# Changing a minibinder against a nuclear transport factor 2 family protein

Our target is a nuclear transport factor 2 family protein from Weeksellaceae.

Target sequence: MTEIDLTGIQKIVETATKFLEELKEFAPFGLIFKNGEWIDLATYDDSMDSDKMKSFLIETIVKDFEHETTKFGAVCVNATIKNVGDVIIIYNTSNGKDWYELVYKYEIRGNSVDIIMKNVKY

Starting minibinder: SERIRKLGEIVYPRFVFRLPAAKGLDKVSEVSEEDKEEIARAVREFLEEYGDKRGSSAFLKVFGFTVKIFF

Modelled complex:
Amino acid sequence: MTEIDLTGIQKIVETATKFLEELKEFAPFGLIFKNGEWIDLATYDDSMDSDKMKSFLIETIVKDFEHETTKFGAVCVNATIKNVGDVIIIYNTSNGKDWYELVYKYEIRGNSVDIIMKNVKY
Amino acid sequence: SERIRKLGEIVYPRFVFRLPAAKGLDKVSEVSEEDKEEIARAVREFLEEYGDKRGSSAFLKVFGFTVKIFF
């Protein structure tokens, strides 16, 4: 895991946490590091549920890596996993081919969000 | 249109929720109304130009944050 990868994951967790604090949920979103710049990815389509939004963002990032100027890509989703609870899942890649999953269990406590467990394997 | 309104509801928070950290603030509620209005205007102008271009994408940059929106 490179320094760029660690920075990207931190940015995603910060963004997701802020959305959970303010709105209690969030739609799937992406993040890439391309040409020395961090770029958020957002989509809207009334015909897409969260799974379709996730797939679209992953496919978009895979295609974007074909240009060799992207060094990191990730897609963040809010989900509930049976027997675990509410989680943030970060699908991330450094090359557009090998994808990894980071899972953070969280709890909403008043106006704050606590990360309870990291790297939950499922 | 309703689609453009919903696109604004997706795009606006991506800038506003990041401002506290960039401005040394703790909470979104501490962001000035002037900065919120600047983001709102930038988002509205962006969507008026690009929001009806289904199947395309464009970049919006406000306060140093860049978002690529897929329409």

Every structure and binding outcome here is computed, and none is measured.

## Phe70His

We begin on the binder's second strand, where Phe70 becomes histidine. The phenylalanine rests against target Leu41, Thr43, Phe56 and Thr60, and its backbone pairs with target Ala42.

Predicted affinity for Phe70His is severely compromised, so the starting design remains our incumbent, the design to beat. The mutant cannot be placed reliably on the target. A smaller, more polar ring probably suits this largely hydrophobic patch poorly.

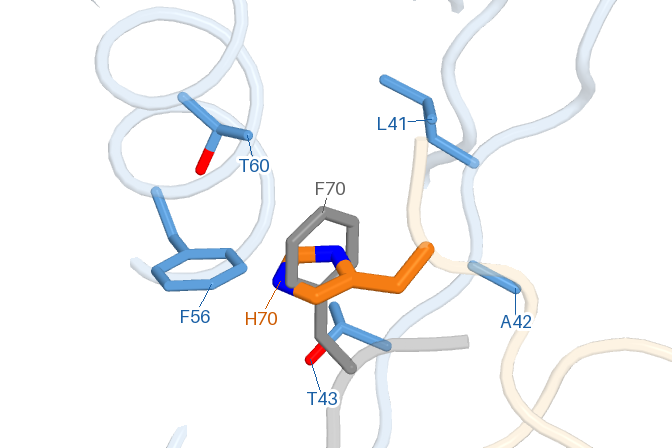
Phe70His overlaid on the earlier pose, with the old side chain gray, the new one orange, and target residues including Leu41, Phe56 and Thr60 blue. These views use one predicted model apiece and draw its polar contacts as dashes; the description keeps to bonds found in a majority of the models.

## Phe70Arg

Now the same ring, beside target Leu41 and Phe56, gives way to arginine.

In the prediction, Phe70Arg seems to diminish affinity greatly, and we keep phenylalanine. Again no dependable binding arrangement emerges, plausibly because burying a charge among hydrophobic side chains is costly.

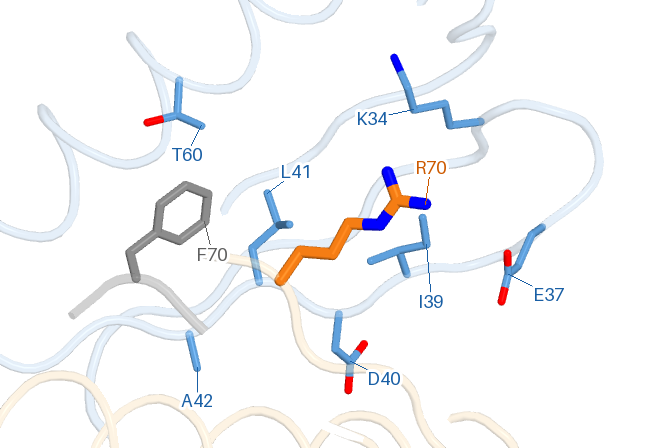
Phe70Arg overlaid on the earlier pose, with target residues including Glu37, Ile39, Leu41 and Thr60.

## Glu2Arg

At the start of the binder's first helix, Glu2 has no lasting contact with the target. This mutant reverses its charge.

Glu2Arg is predicted to benefit binding, and it becomes the incumbent. Arg2 forms a salt bridge with target Asp46, while binder Phe70 gains a backbone hydrogen bond to target Thr43. Either contact may contribute in this sequence.

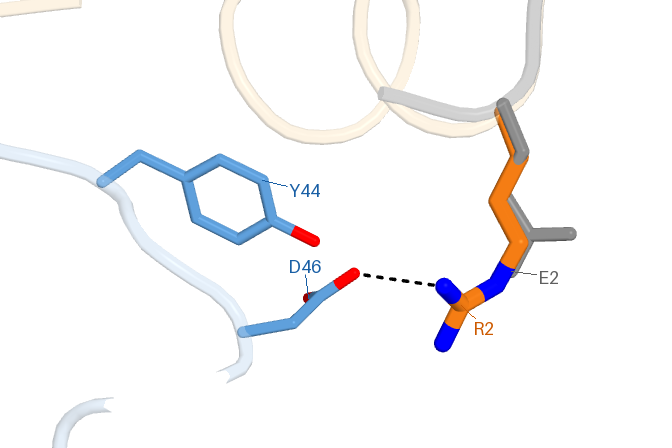
Glu2Arg with target Tyr44 and Asp46.

## Arg18Asn and Phe70Val

Here the first helix's Arg18, salt-bridged to target Asp40, becomes asparagine, while Phe70, against target Leu41, Thr43, Phe56 and Thr60, becomes valine.

Computed affinity is sharply diminished versus the incumbent, and neither change stays. The binder finds no reliable placement. Removing the charge and shrinking the hydrophobic side chain could both hurt, but we cannot separate them.

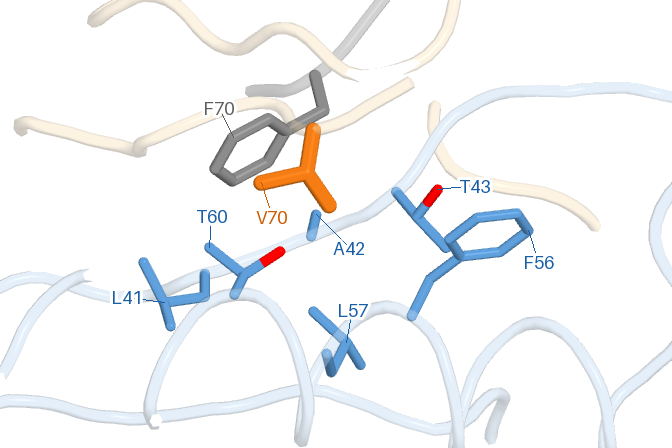
Phe70Val with target residues including Leu41, Phe56, Leu57 and Thr60.

## Phe17Leu

Phe17, on the binder's first helix, nestles against target Lys18, Phe19, Glu22 and Leu23. Leucine is also hydrophobic, but has no ring.

Compared with the incumbent, Phe17Leu produces much looser modelled binding and is dropped. Leucine reaches the same residues except Leu23. The binder shifts, its Asp26 losing a backbone hydrogen bond to target Lys18 and its Val28 leaving target Glu22. The broad ring may help seat this whole region.

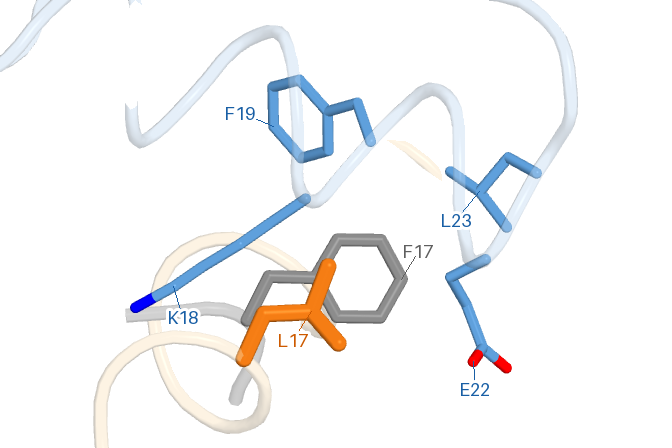
Phe17Leu with target Lys18, Phe19, Glu22 and Leu23.

## Phe17His

What about histidine in place of Phe17, facing that same stretch of target helix?

The prediction for Phe17His is a steep decline from the incumbent, so Phe17 stays. Histidine retains only target Glu22, and binder Pro13 loses target Phe19. At target Tyr44, binder Val11 and Ile69 gain contact as Arg3 and Lys6 lose it. A smaller, polar ring apparently cannot cover this surface as phenylalanine does.

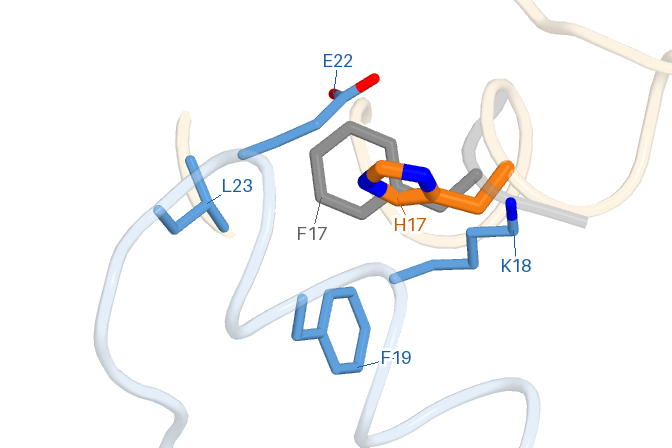
Phe17His with target Lys18, Phe19, Glu22 and Leu23.

## Ile10Gln and Thr66Met

Ile10, a first-helix residue touching target Tyr44, becomes glutamine, and Thr66 on the second strand becomes methionine. That threonine lies against target Glu37 and Ile39, hydrogen-bonds to Glu37 and pairs backbones with Asp40.

Modelled affinity is badly compromised, and the incumbent stands. With no trustworthy arrangement, we can only reason from chemistry: glutamine makes a hydrophobic contact polar, while methionine lacks threonine's hydroxyl and strand-favoring branch. Either could be responsible.

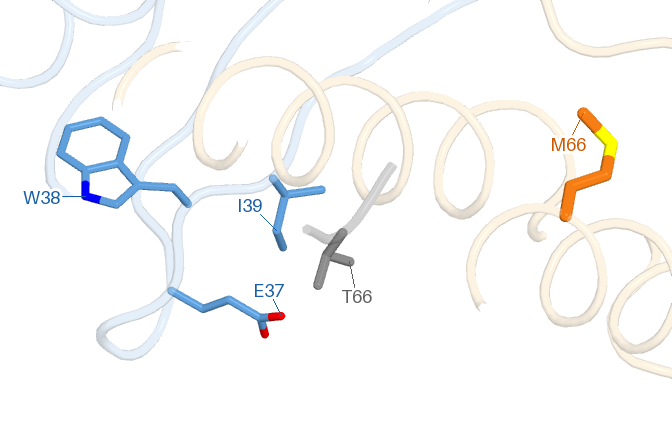
Thr66Met overlaid on the earlier pose, with target Glu37, Trp38 and Ile39.

## Arg14Leu and Lys68Glu

In the first helix, Arg14 lies on target Phe19 and Phe29 and becomes leucine. In the second strand, Lys68 touches target Leu41, pairs backbones with Asp40 and Ala42, and becomes glutamate.

Together they seem to diminish predicted affinity greatly, so the pair is set aside. Leu14 keeps both aromatic neighbors, and Glu68 keeps the backbone bonds but loses Leu41. The binder shifts, taking its Arg3, Lys6 and Ile10 off target Tyr44. A negative charge near target Asp40 may be unwelcome, though this mutant doesn't isolate it.

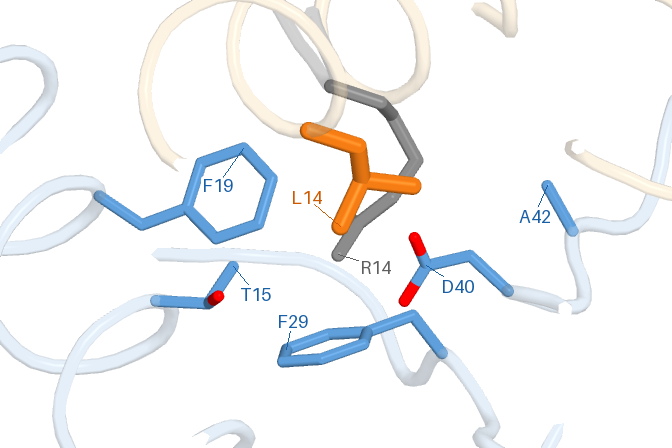
Arg14Leu with target residues including Phe19, Phe29 and Asp40.

## Lys68Gly and Ile69His

Now Lys68, with its backbone pairing and contact to target Leu41, becomes glycine. Its neighbor Ile69, which only grazes target Ala42, becomes histidine.

Relative to the incumbent, the pair is expected to be highly detrimental to binding, and we leave it behind. Its placement is uncertain. Glycine's flexibility might loosen the paired strand, and histidine might fit poorly where isoleucine sat.

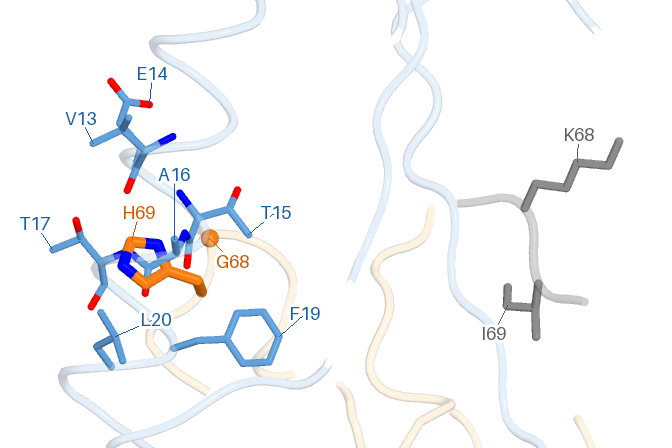
Lys68Gly and Ile69His overlaid on the earlier pose, with target residues including Glu14, Thr15 and Phe19.

## Pro20Gln and Ile69Val

Pro20, in the first helix, makes no persistent target contact and becomes glutamine. Ile69, brushing target Ala42 from the second strand, shortens to valine.

Predicted affinity is greatly improved over the incumbent, and both changes carry forward. Gln20 just reaches target Lys18, and Val69 still only brushes Ala42. Elsewhere, binder Arg2 gains a hydrogen bond to target Tyr44, and binder Arg3 and Leu7 meet target Asp45 and Thr43, respectively. Binder Phe17 loses target Leu23, and binder Asp26 loses its bond to target Lys18.

Replacing proline may let the helix settle differently, but neither change can claim the credit alone.

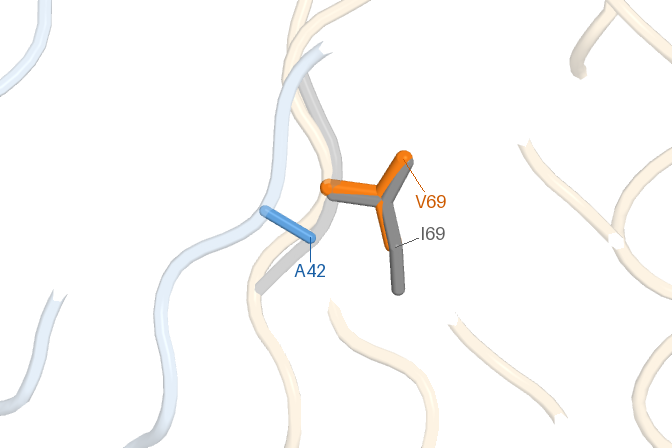
Ile69Val with target Ala42.

## Arg2Val

Binder Arg2 now hydrogen-bonds to target Tyr44 and forms a salt bridge with Asp46. This mutant puts valine there.

Arg2Val produces looser computed binding than the incumbent, so arginine stays. Valine only skims Tyr44, and binder Arg3, Leu7 and Pro13 lose target Asp45, Thr43 and Leu23, respectively. Valine is a poor helix former, so disturbing the helix may matter more than losing arginine's own bonds.

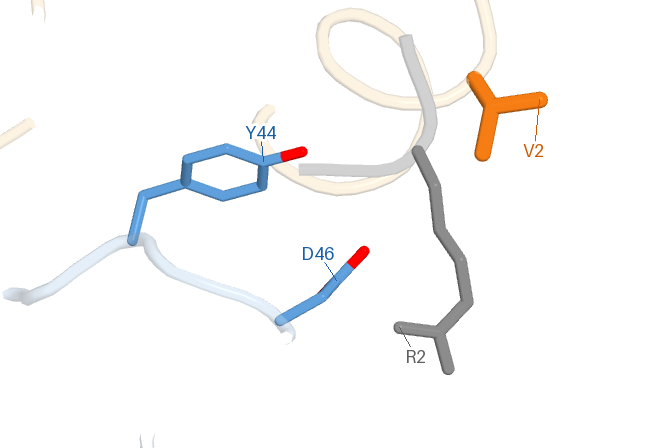
Arg2Val with target Tyr44 and Asp46.

## Arg14Leu

Here Arg14 becomes leucine on its own. In this incumbent, the arginine contacts target Phe19, Phe29 and Asp40 and hydrogen-bonds to the backbone of Leu41.

The prediction is an improvement, making this mutant the incumbent. Leu14 retains Phe19 and Asp40, while binder Ile10 and Pro13 lose target Tyr44 and Leu23. These contacts don't explain the gain, though leucine may be easier to bury beside Phe19 than a charge. The result also points toward Lys68Glu as the trouble in the earlier pair, although the surrounding sequence now differs.

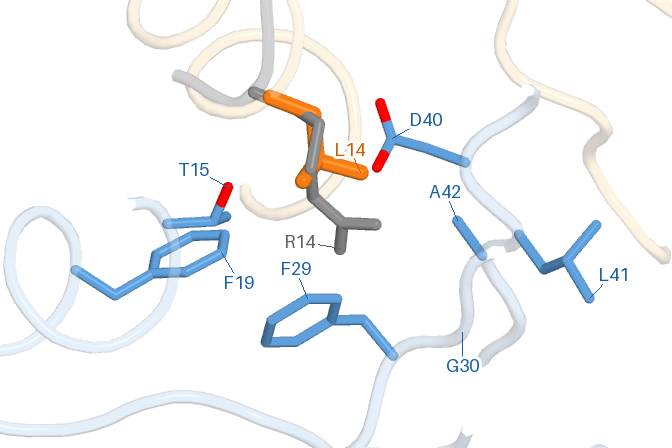
Arg14Leu with target residues including Phe19, Phe29, Asp40 and Leu41.

## Phe17Ser and Lys68Val

Binder Phe17, against target Lys18, Phe19 and Glu22, becomes serine. Binder Lys68, beside target Leu41, becomes valine.

Predicted affinity is compromised, and neither change is kept. Ser17 touches and hydrogen-bonds to target Thr15 instead. Val68 preserves the strand contacts and adds target Ile39, which binder Phe59 loses. Binder Leu14 gains target Phe29, and binder Arg18 bonds to the backbone of target Lys11. These gains may partly offset the missing ring, but the two changes remain entangled.

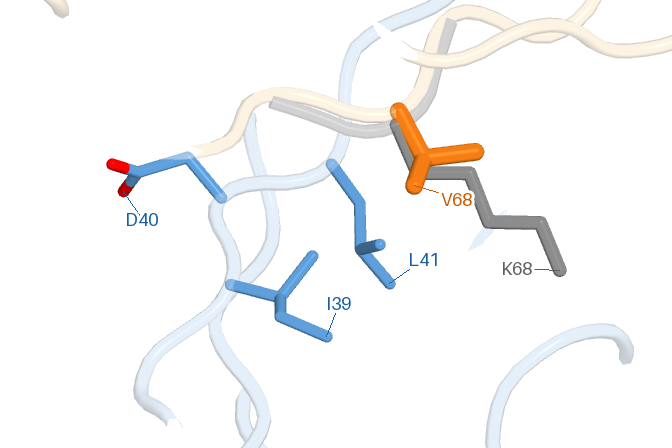
Lys68Val with target Ile39, Asp40 and Leu41.

## Lys61Asn

On the binder's first strand, Lys61 forms a salt bridge with target Glu37. Asparagine is shorter and uncharged.

Lys61Asn seems to leave modelled affinity essentially intact, and the incumbent stays. Asn61 hardly reaches Glu37, suggesting the bridge adds little, as is common for charge pairs exposed to water.

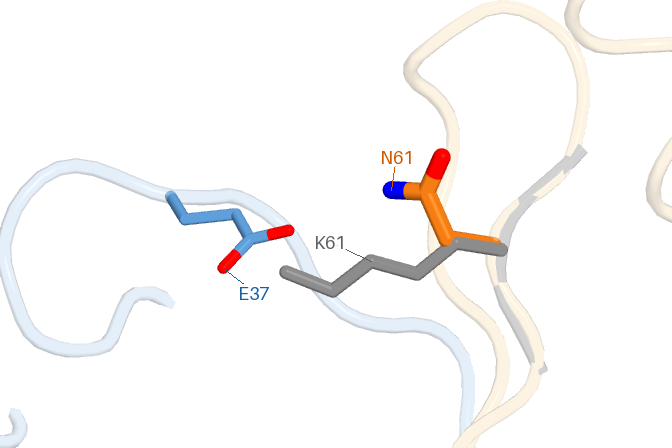
Lys61Asn with target Glu37.

## Phe70Tyr

We return to binder Phe70, resting on target Leu41, Phe56 and Thr60, and give its ring a hydroxyl.

Phe70Tyr is predicted to be roughly neutral for binding, and Phe70 remains. Tyrosine keeps those contacts and the backbone bonds to target Ala42 and Thr43. The shared six-membered ring is probably what suits this patch.

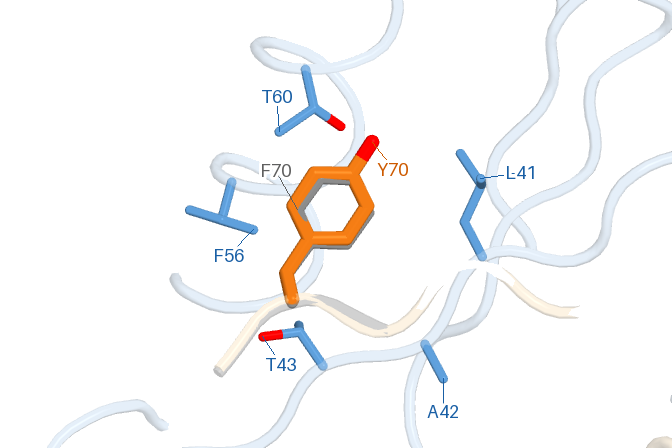
Phe70Tyr with target Leu41, Ala42, Thr43, Phe56 and Thr60.

## Arg18Ile

Binder Arg18 forms a salt bridge with target Asp40 and a hydrogen bond with Thr15, while sitting near the target's positive Lys11. Now it becomes isoleucine.

Computed affinity is greatly diminished versus the incumbent, so we retain arginine. Ile18 holds no stable contact, and the binder adopts a different pose. Arginine's polar bonds likely help position the helix, outweighing any repulsion from Lys11.

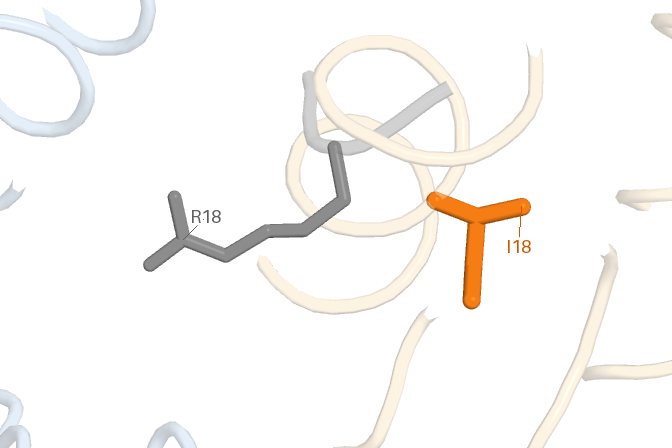
Arg18Ile with the old binder overlaid on the new pose and no target residue near enough to draw.

## Arg2Glu

This mutant returns binder Arg2, bonded to target Tyr44 and Asp46, to glutamate.

Arg2Glu produces about equivalent predicted binding, and the incumbent keeps arginine. Glu2 has no lasting target contact, while binder Ile10 regains target Tyr44, perhaps compensating. Arginine's earlier advantage appears to depend on the rest of the sequence.

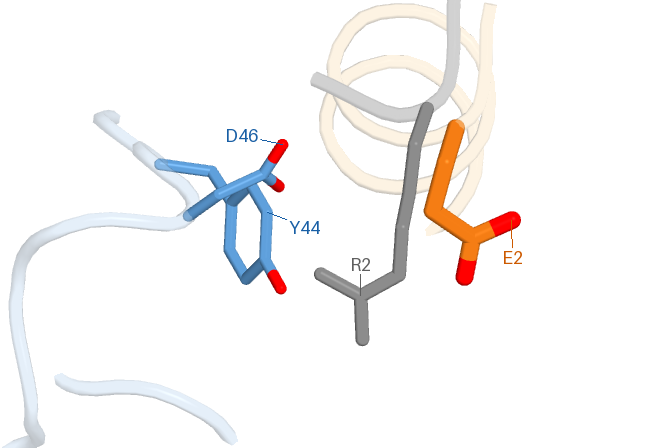
Arg2Glu with target Tyr44 and Asp46.

## Arg54Lys

In a binder loop, Arg54 forms a salt bridge with target Asp45. Here it becomes lysine.

Predicted affinity shows no real departure from the incumbent, which stays. Lys54 makes the same bridge, so either positive side chain seems to serve.

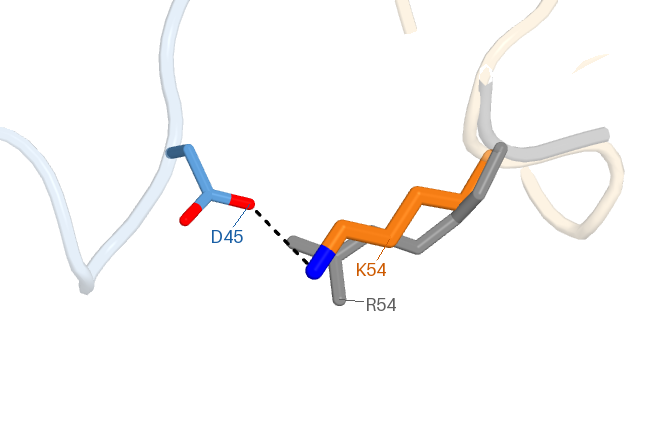
Arg54Lys with target Asp45.

## What this target wants

The best design in the series carries Glu2Arg, Arg14Leu, Pro20Gln and Ile69Val. Its interface is confidently modelled, and it is predicted to bind far better than the start.

Final sequence: SRRIRKLGEIVYPLFVFRLQAAKGLDKVSEVSEEDKEEIARAVREFLEEYGDKRGSSAFLKVFGFTVKVFF

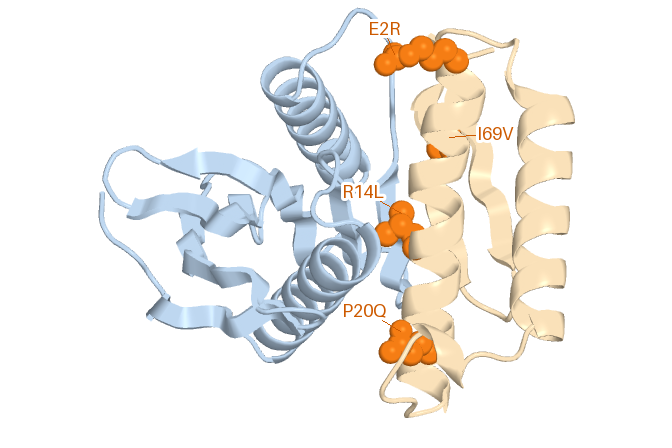
The whole final complex, with the target pale blue, the binder pale orange, and side chains differing from the start as orange spheres.

The predictions favor a binder that pairs its second strand, through residues 66, 68 and 70, with the backbone of target Asp40 and Ala42. Position 70 wants phenylalanine or tyrosine against target Leu41, Phe56 and Thr60, and fares badly with histidine or arginine. Methionine at 66, glycine or glutamate at 68, histidine at 69 and valine at 70 are suspect, though each appears only alongside another change.

Around the edges there is more freedom. Binder position 61 accepts asparagine, 54 accepts lysine, and 2 takes arginine or, in the final sequence, glutamate, while valine there is disfavored. Glutamine at 20 and valine at 69 are favored as a pair.

Along the binder's first helix, the predictions favor leucine at 14 and phenylalanine at 17 against target Phe19, with arginine at 18 reaching target Asp40 and Thr15. They argue against trading that ring for leucine or histidine, or that arginine for isoleucine.